# Interface review of a minibinder for MutT

The target was the 8-oxo-dGTP pyrophosphatase MutT (NUDIX family) from Armatimonas.

Target sequence: MPTFPTRPPNSVQVVLWDGDGRVLLQKREDFRLWSLPGGGIESGETPEDAAVREVREETGLAITVERCVGFYWRPDLPGGGALIQVYLGRVVGKVGESGWESVAVDWFPLDKLPRSVPGWTRTVLTDAVVGGAPVRRIQRLPLWKAWLVRLLYALRSLRNRLMRRG

Starting binder, 80 residues: GAKLVILELLLTFVYGLIELVFVPTDEEIDKEFQKEFDNFLKGLKALLKDDEASDEEVREFFDKYFEKFDKLKEKVKEKQ

Folding the sequences together gives this model.
């Protein structure tokens, strides 16, 4: 079993409630999954500042961070894994719609989440609802899924190398 | 050669299943997938070590597992 990393988080995500039992999700163009807004933490940026910036960039919403929900270690992702710090946020305004990518953004009832919301994200949402001290979770894929991810990246690497030969 | 056929069919296999990585699956489904995936990996390893494997033998190996995994994918859809 992998141990929880001692390094700082490299990305953030934010749980946003609308006050009526709904959560904000965004649909990524790749894999077409609904996930929490968030992204990488930039050099010299605090995780909290990254959370505010990513939400604004992806959704047009201005938020305040209310608390840390937890830290989620996903070792099966490429690049040595993703260590994600998740916050609970509150919407304080809308900046407008300009500057958004073509990513769909919408509010979903917690009891009617889209099927394409990953199990990893469903666990995060449960943690946010339960509350309390920030959690620390290792979120592994079932072994067959982890192997699939590894095979995909190995094959992409091999095919890219073969395409560049000559 | 047979190694190139393996690469192309393996890419097809992986891309056909990758969409399921993030779909929630219960413990029963995961056990079924894991069993077949383990068998697939063992067979694939043997196939890669067989310097005399024909293109036809490679295609037969992959067709077997395409069928098995297509049935498992249907079970995921049924539980949605």
């Amino acid at each position: 079993m992998p141990t929880f990393p001692t390094r700082p988080p490299n990305s953030v995500q934010v749980v946003l409630w609308d006050g009526d039992g709904r959560v904000l999700l965004q649909k990524r163009e790749d894999f077409r999954l609904w996930s929490l807004p968030g992204g990488g933490i930039e050099s010299g940026e605090t995780p909290e500042d990254a959370a505010v910036r990513e939400v604004r960039e992806e959704t047009g919403l201005a938020i305040t961070v209310e608390r840390c929900v937890g830290f989620y270690w996903r070792p099966d992702l490429p690049g040595g894994g993703a260590l994600i710090q998740v916050y609970l946020g509150r919407v304080v305004g809308k900046v407008g719609e300009s500057g958004w990518e073509s990513v769909a953004v919408d509010w979903f009832p917690l009891d009617k989440l889209p099927r394409s919301v990953p199990g990893w994200t469903r666990t995060v949402l449960t943690d946010a609802v339960v509350g309390g001290a920030p959690v620390r979770r290792i979120q592994r894929l079932p072994l067959w899924k982890a192997w699939l991810v590894r095979l995909l990246y190995a094959l992409r690497s091999l095919r890219n190398r073969l395409m560049r030969r000559g | 050669g047979a190694k190139l056929v393996i690469l192309e069919l393996l890419l097809t296999f992986v891309y056909g299943l990758i969409e399921l990585v993030f779909v929630p699956t219960d413990e029963e489904i995961d056990k079924e997938f894991q069993k077949e995936f383990d068998n697939f990996l063992k067979g694939l390893k043997a196939l890669l070590k067989d310097d005399e494997a024909s293109d036809e033998e490679v295609r037969e190996f992959f067709d077997k597992y395409f069928e098995k995994f297509d049935k498992l994918k249907e079970k995921v859809k049924e539980k949605q």

All structures and outcomes here were computed from models of the interface; none was measured.

## Helix 2 and the central contacts

For this binder, L17N/D30S/F37I was predicted to hinder binding, so the starting design remained the template. In helix 2, Phe37 had lain against the target's Trp144, Trp147, Leu148 and Leu151, whereas the smaller isoleucine reached only the tryptophans. Ser30 kept the hydrogen bond to target Trp144 but lost the packing there and on Pro142. Asn17, in helix 1, still met target Leu148. Thinner hydrophobic packing was a plausible cause, though no mutation was isolated.

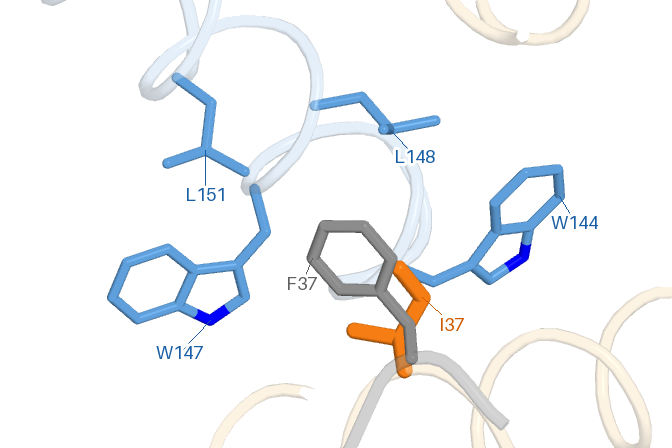
F37I beside target Trp144, Trp147, Leu148 and Leu151, with the old side chain gray, the new one orange and target residues blue. Throughout, dashed lines are the polar contacts of just the one model drawn; the discussion ignores those that don't recur across predictions.

Once E8T/F22M/L41R was introduced, the modelled interaction persisted about unaltered, and the template was kept. Met22, at the end of helix 1, retained the contact with target Leu33 and exchanged Pro118 for Trp120. Arg41 settled against target Trp147, which leucine had only grazed, and position 8 made no lasting contact either way. A flexible hydrophobic residue seemed tolerable at 22 in this combination.

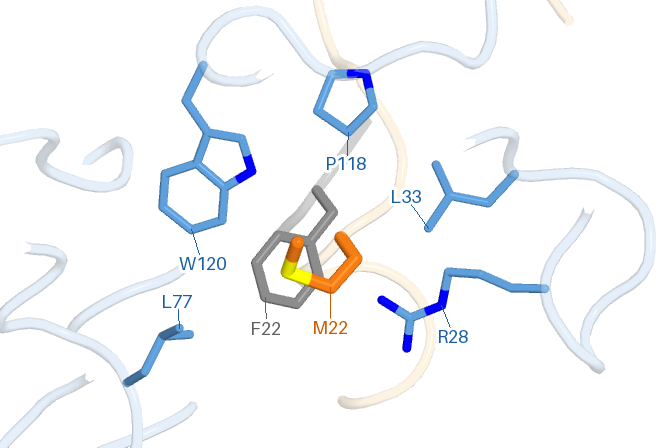
F22M with target Leu33, Pro118 and Trp120.

## Helix 1 and its flanking contacts

With Y15E, the binder was expected to bind more tightly, and this mutant became the template. Glutamate preserved tyrosine's packing on target Leu152 and turned its hydrogen bond to Arg156 into a salt bridge. Pairing opposite charges probably supplied the gain. Contacts also shifted along the helix, with binder Leu7 reaching target Leu158 and binder Glu8 reaching Arg159.

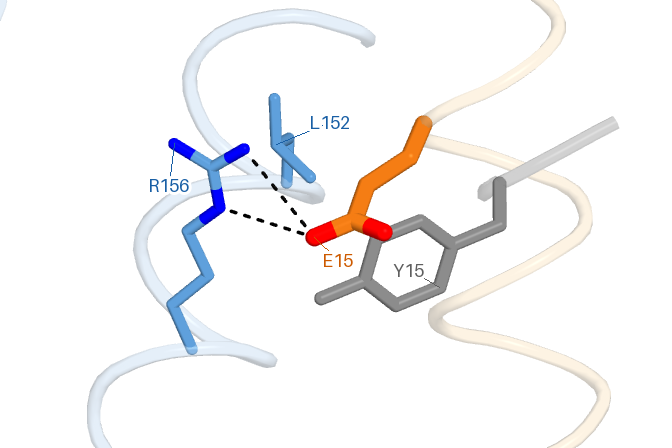
Y15E with target Leu152 and Arg156.

The L7I/I18L/V23I mutant looked like a worse binder than the template in the predictions. Ile7 scarcely reached target Leu158, and Leu18 held Phe31 and Leu152 but lost Val149. In the loop after helix 1, Ile23 traded packing on target Ser116 for a backbone hydrogen bond to Lys145. Moving the side-chain branches at 7 and 18 may have loosened the fit.

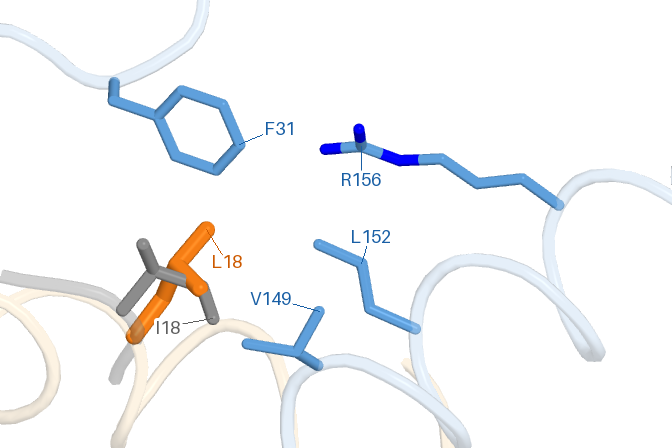
I18L, from the triple mutant, with target Phe31, Val149 and Leu152.

L17M/F22I/P24R pushed predicted binding sharply downward. No reliable pose emerged, so the new contacts could not be read. In the template, Phe22 had nestled among the target's Leu33, Pro118, Trp120, Leu141 and Val149, and loop residue Pro24 had rested on Gly119 and Arg122, while Leu17 had no stable partner. Replacing both rings together may have removed too much support.

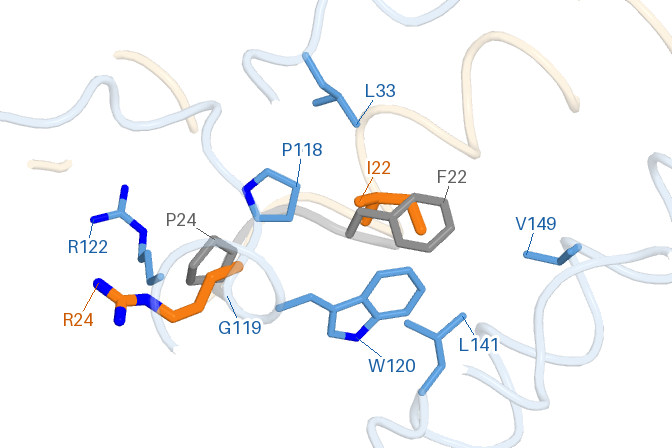
F22I and P24R with target Leu33, Pro118, Gly119, Trp120 and Arg122.

On its own, L7I hindered binding in the model. Isoleucine still packed on target Leu158 and added Arg159, so the contacts did not explain the decline. Its branch close to the backbone generally suits a helix less well than leucine's, which may have mattered.

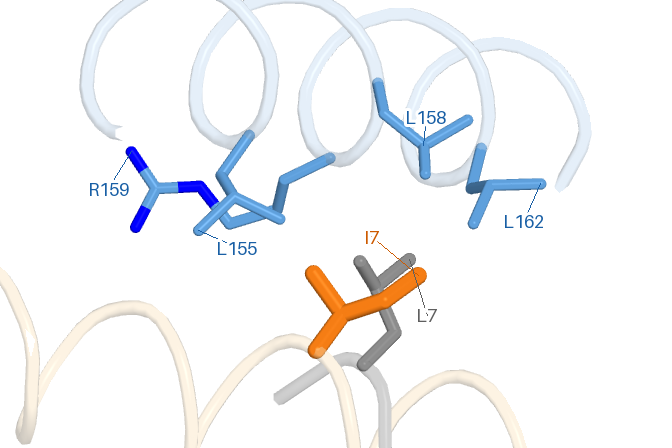
L7I with target Leu158 and Arg159.

Once E8T/P24R/Q80N was introduced, the predicted interaction weakened. Each position lost its hold on the target: Glu8 had formed a salt bridge with Arg159, Pro24 had packed on Gly119 and Arg122, and the terminal Gln80 had touched Arg115. Threonine could not supply the negative charge, and arginine at 24 may have been unwelcome near target Arg122, but their shares could not be separated.

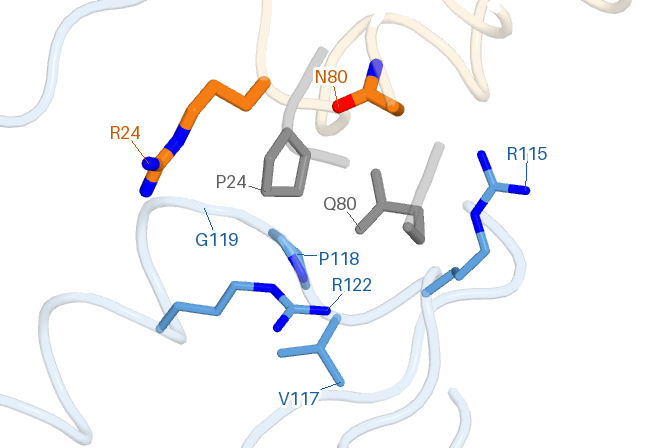
P24R and Q80N with target Arg115, Gly119 and Arg122.

With I18L alone, the binder was expected to bind less tightly. Isoleucine had spanned the target's Phe31, Val149 and Leu152, while leucine retained only Leu152. Since the two are isomers, shape apparently mattered here beyond hydrophobicity.

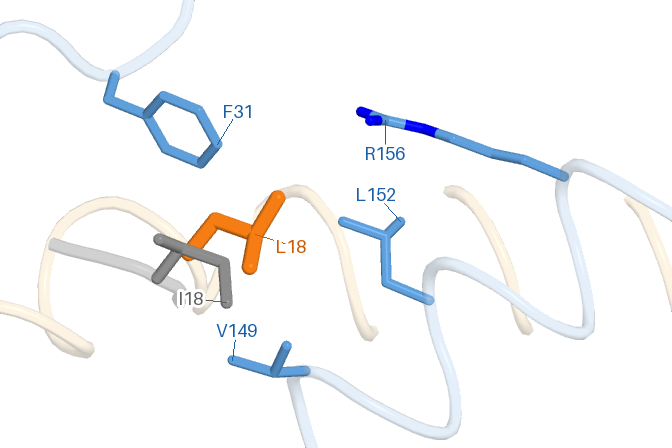
I18L with target Phe31, Val149 and Leu152.

The E19M mutant was modelled as a worse binder than the template. Glu19, late in helix 1, had only brushed target Leu33, and methionine merely brushed Phe31 instead. The long hydrophobic chain found no firm seat, and binder Phe22 lost target Leu141 and Val149, which may account for the decline.

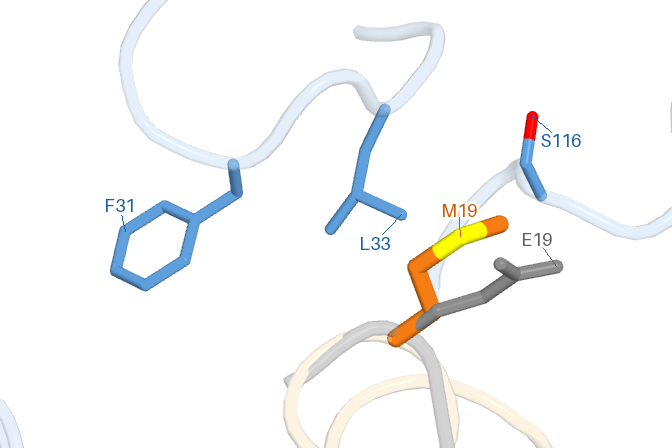
E19M with target Phe31, Leu33 and Ser116.

L10F/E19D/Q34E moved computed binding downward. Phe10 added target Leu151 to the existing Leu155 contact, Asp19 had no steady partner, and Glu34 in helix 2 shifted from target Trp144 to Leu143 and Trp147. Binder Phe22 also lost its backbone hydrogen bond to target Gly119. The extra packing at 10 apparently did not offset the rearrangement.

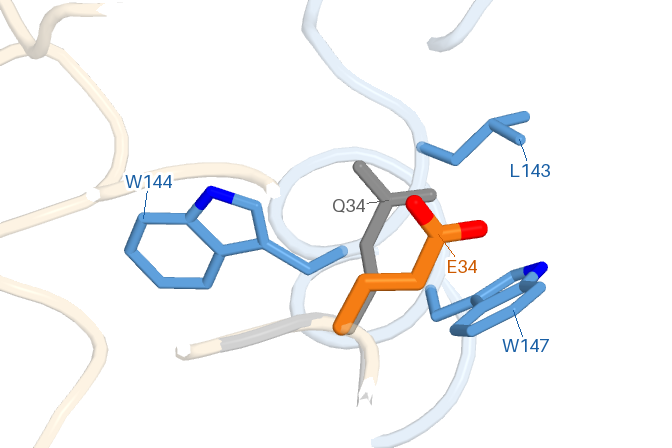
Q34E with target Leu143, Trp144 and Trp147, the old binder laid onto the new pose.

For this binder, E15F was predicted to hinder binding. Phenylalanine still packed on target Leu152 but offered nothing to pair with the charge of Arg156. Together with Y15E, this suggested that the salt bridge was what made glutamate preferable to an aromatic ring.

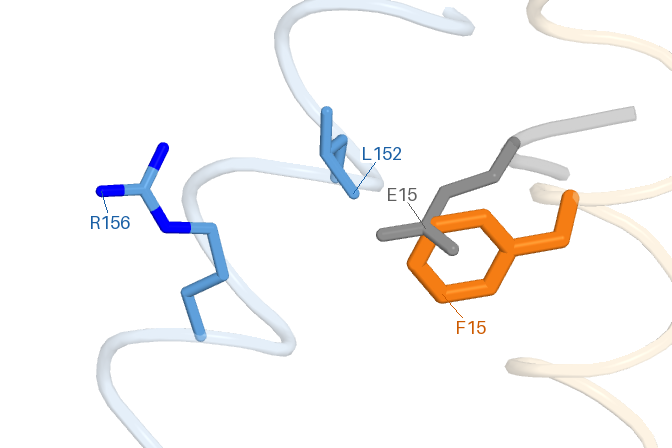
E15F with target Leu152 and Arg156.

## The turn out of helix 1

Once P24H was introduced, the modelled interaction weakened. Histidine left the target's Gly119 and Arg122 and made only glancing contact with Lys145. Proline's compact ring probably fitted that surface while also restraining the binder's loop.

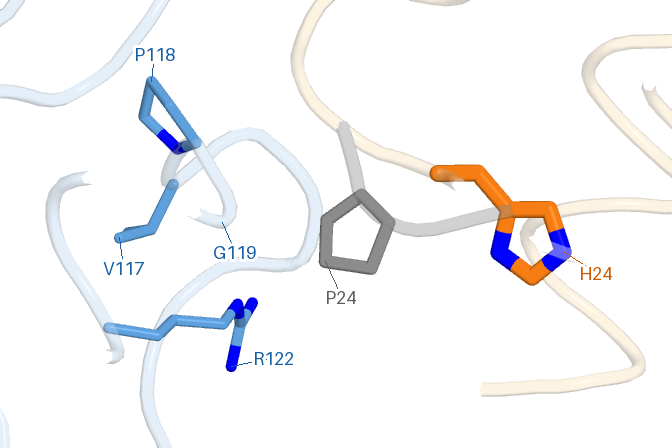
P24H with target Gly119 and Arg122.

With E19V/L20E/V23I, the binder was expected to bind more tightly, and these mutations joined Y15E in the template. Val19 packed on target Ser116, where glutamate had only skimmed Leu33. Leu20 had hardly met target Lys145, but Glu20 made a backbone hydrogen bond to it and a salt bridge with Arg115. Ile23 kept target Ser116, added Arg115 and also bonded to Lys145 through its backbone. Closer packing and charge pairing probably both contributed, though no single mutation could be credited.

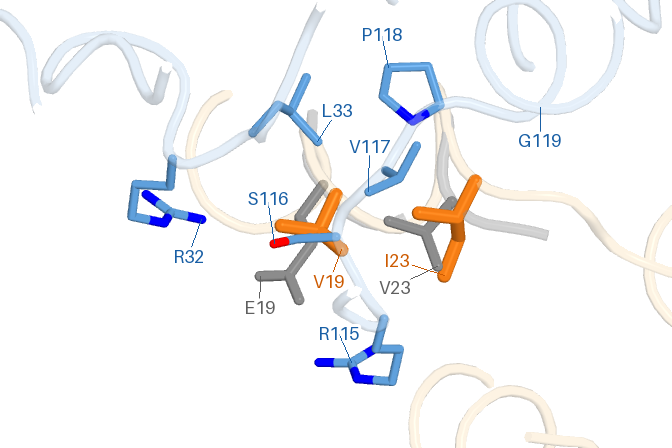
V23I and E19V with target Leu33, Arg115 and Ser116.

The V19S mutant looked like a far worse binder than the new template in the predictions. Serine lost the packing on target Ser116 and only grazed Phe31 and Leu33, while binder Glu15 lost a backbone hydrogen bond to target Arg32. Valine's compact, branched side chain seemed important for seating this end of the helix.

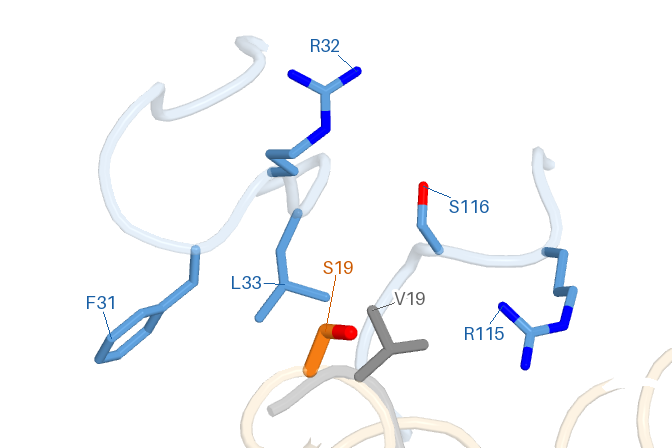
V19S with target Phe31, Arg32, Leu33 and Ser116.

V19L/P24Y/F33K drove predicted binding steeply downward. Leu19 packed on target Leu33 instead of Ser116, and Tyr24 found no steady replacement for proline's contacts. Lys33, in helix 2, still lay against target Trp144 as phenylalanine had. The salt bridge from binder Glu20 to target Arg115 also disappeared, suggesting that the bulkier residues had displaced the turn.

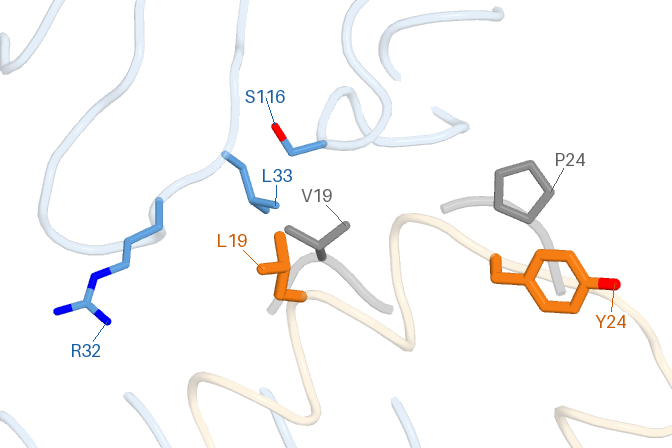
P24Y and V19L with target Arg32, Leu33 and Ser116, the old binder laid onto the new pose.

For this binder, I23T/P24L/Q34K hindered modelled binding. Thr23 kept target Ser116 but lost Arg115 and the backbone bond to Lys145. Leu24 bonded to that lysine through its own backbone but left Gly119 and Arg122. Lys34 still packed on target Trp144, without glutamine's hydrogen bond to its backbone. Any of these losses could have contributed.

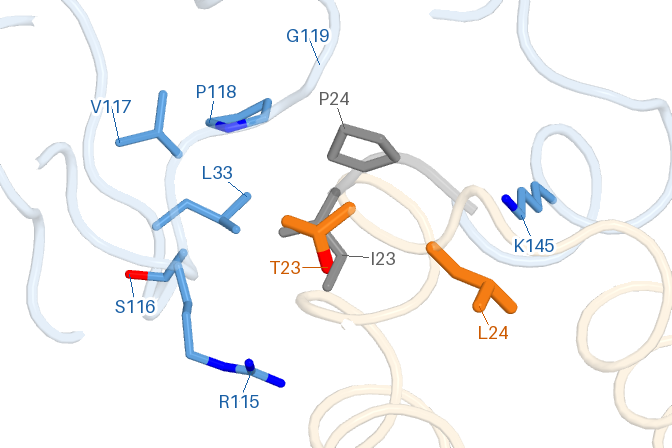
I23T and P24L with target Arg115, Ser116, Gly119 and Lys145.

Once L7F/E15Q/F22V was introduced, the computed interaction weakened. Phe7 extended from target Leu158 to Leu155 and Arg159, but neutral Gln15 reduced the Arg156 salt bridge to a hydrogen bond, and the smaller Val22 lost target Phe31 and Val149. Hydrogen bonds from binder residues 20, 23 and 25 to target Lys145 vanished too. These losses presumably outweighed the added packing.

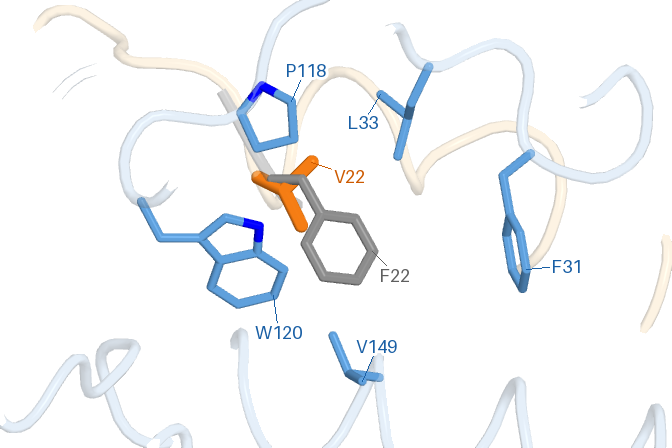
F22V with target Phe31, Leu33, Pro118, Trp120 and Val149.

## What the target wants from a binder

The best design carried Y15E/E19V/L20E/V23I. It had a confidently modelled interface and was predicted to bind far better than the starting design.

Final sequence: GAKLVILELLLTFVEGLIVEVFIPTDEEIDKEFQKEFDNFLKGLKALLKDDEASDEEVREFFDKYFEKFDKLKEKVKEKQ

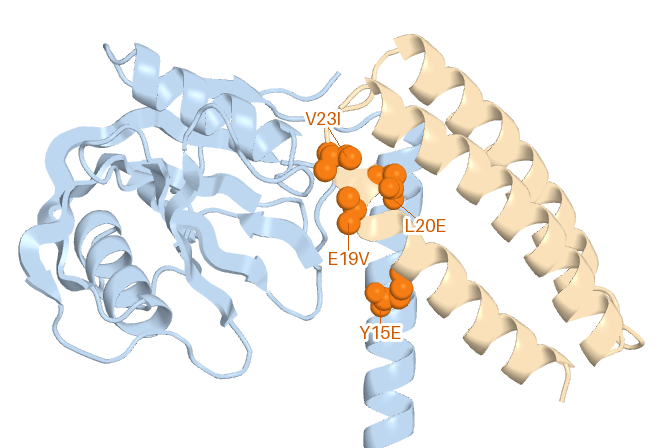
The final complex, with the target pale blue, the binder pale orange and the side chains that differ from the start as orange spheres.

The predictions favored a hydrophobic binder face, built from Leu7, Leu10, Leu11, Val14 and Ile18, along the target helix running through Leu148 to Arg159. Shape mattered, with leucine preferred at 7 and isoleucine at 18. Binder Phe22 filled the pocket around target Leu33, Pro118 and Trp120; methionine there was tolerated in one combination, while mutants with isoleucine or valine fared worse. In helix 2, binder Phe33 and Phe37 covered target Trp144, with Asp30 and Gln34 hydrogen-bonding to it.

Beside this packing, the models favored acidic residues facing the target's arginines: Glu15 at Arg156 and, on less direct evidence, Glu20 at Arg115. At the turn they favored compact Val19 against target Ser116, Ile23 beside it and Pro24 on target Gly119 and Arg122, with the binder's backbone bonding to target Lys145. The changes to avoid were removing the charge at 15, putting serine or a longer hydrophobic chain at 19, and replacing Pro24, which lowered predicted binding in every mutant that did so.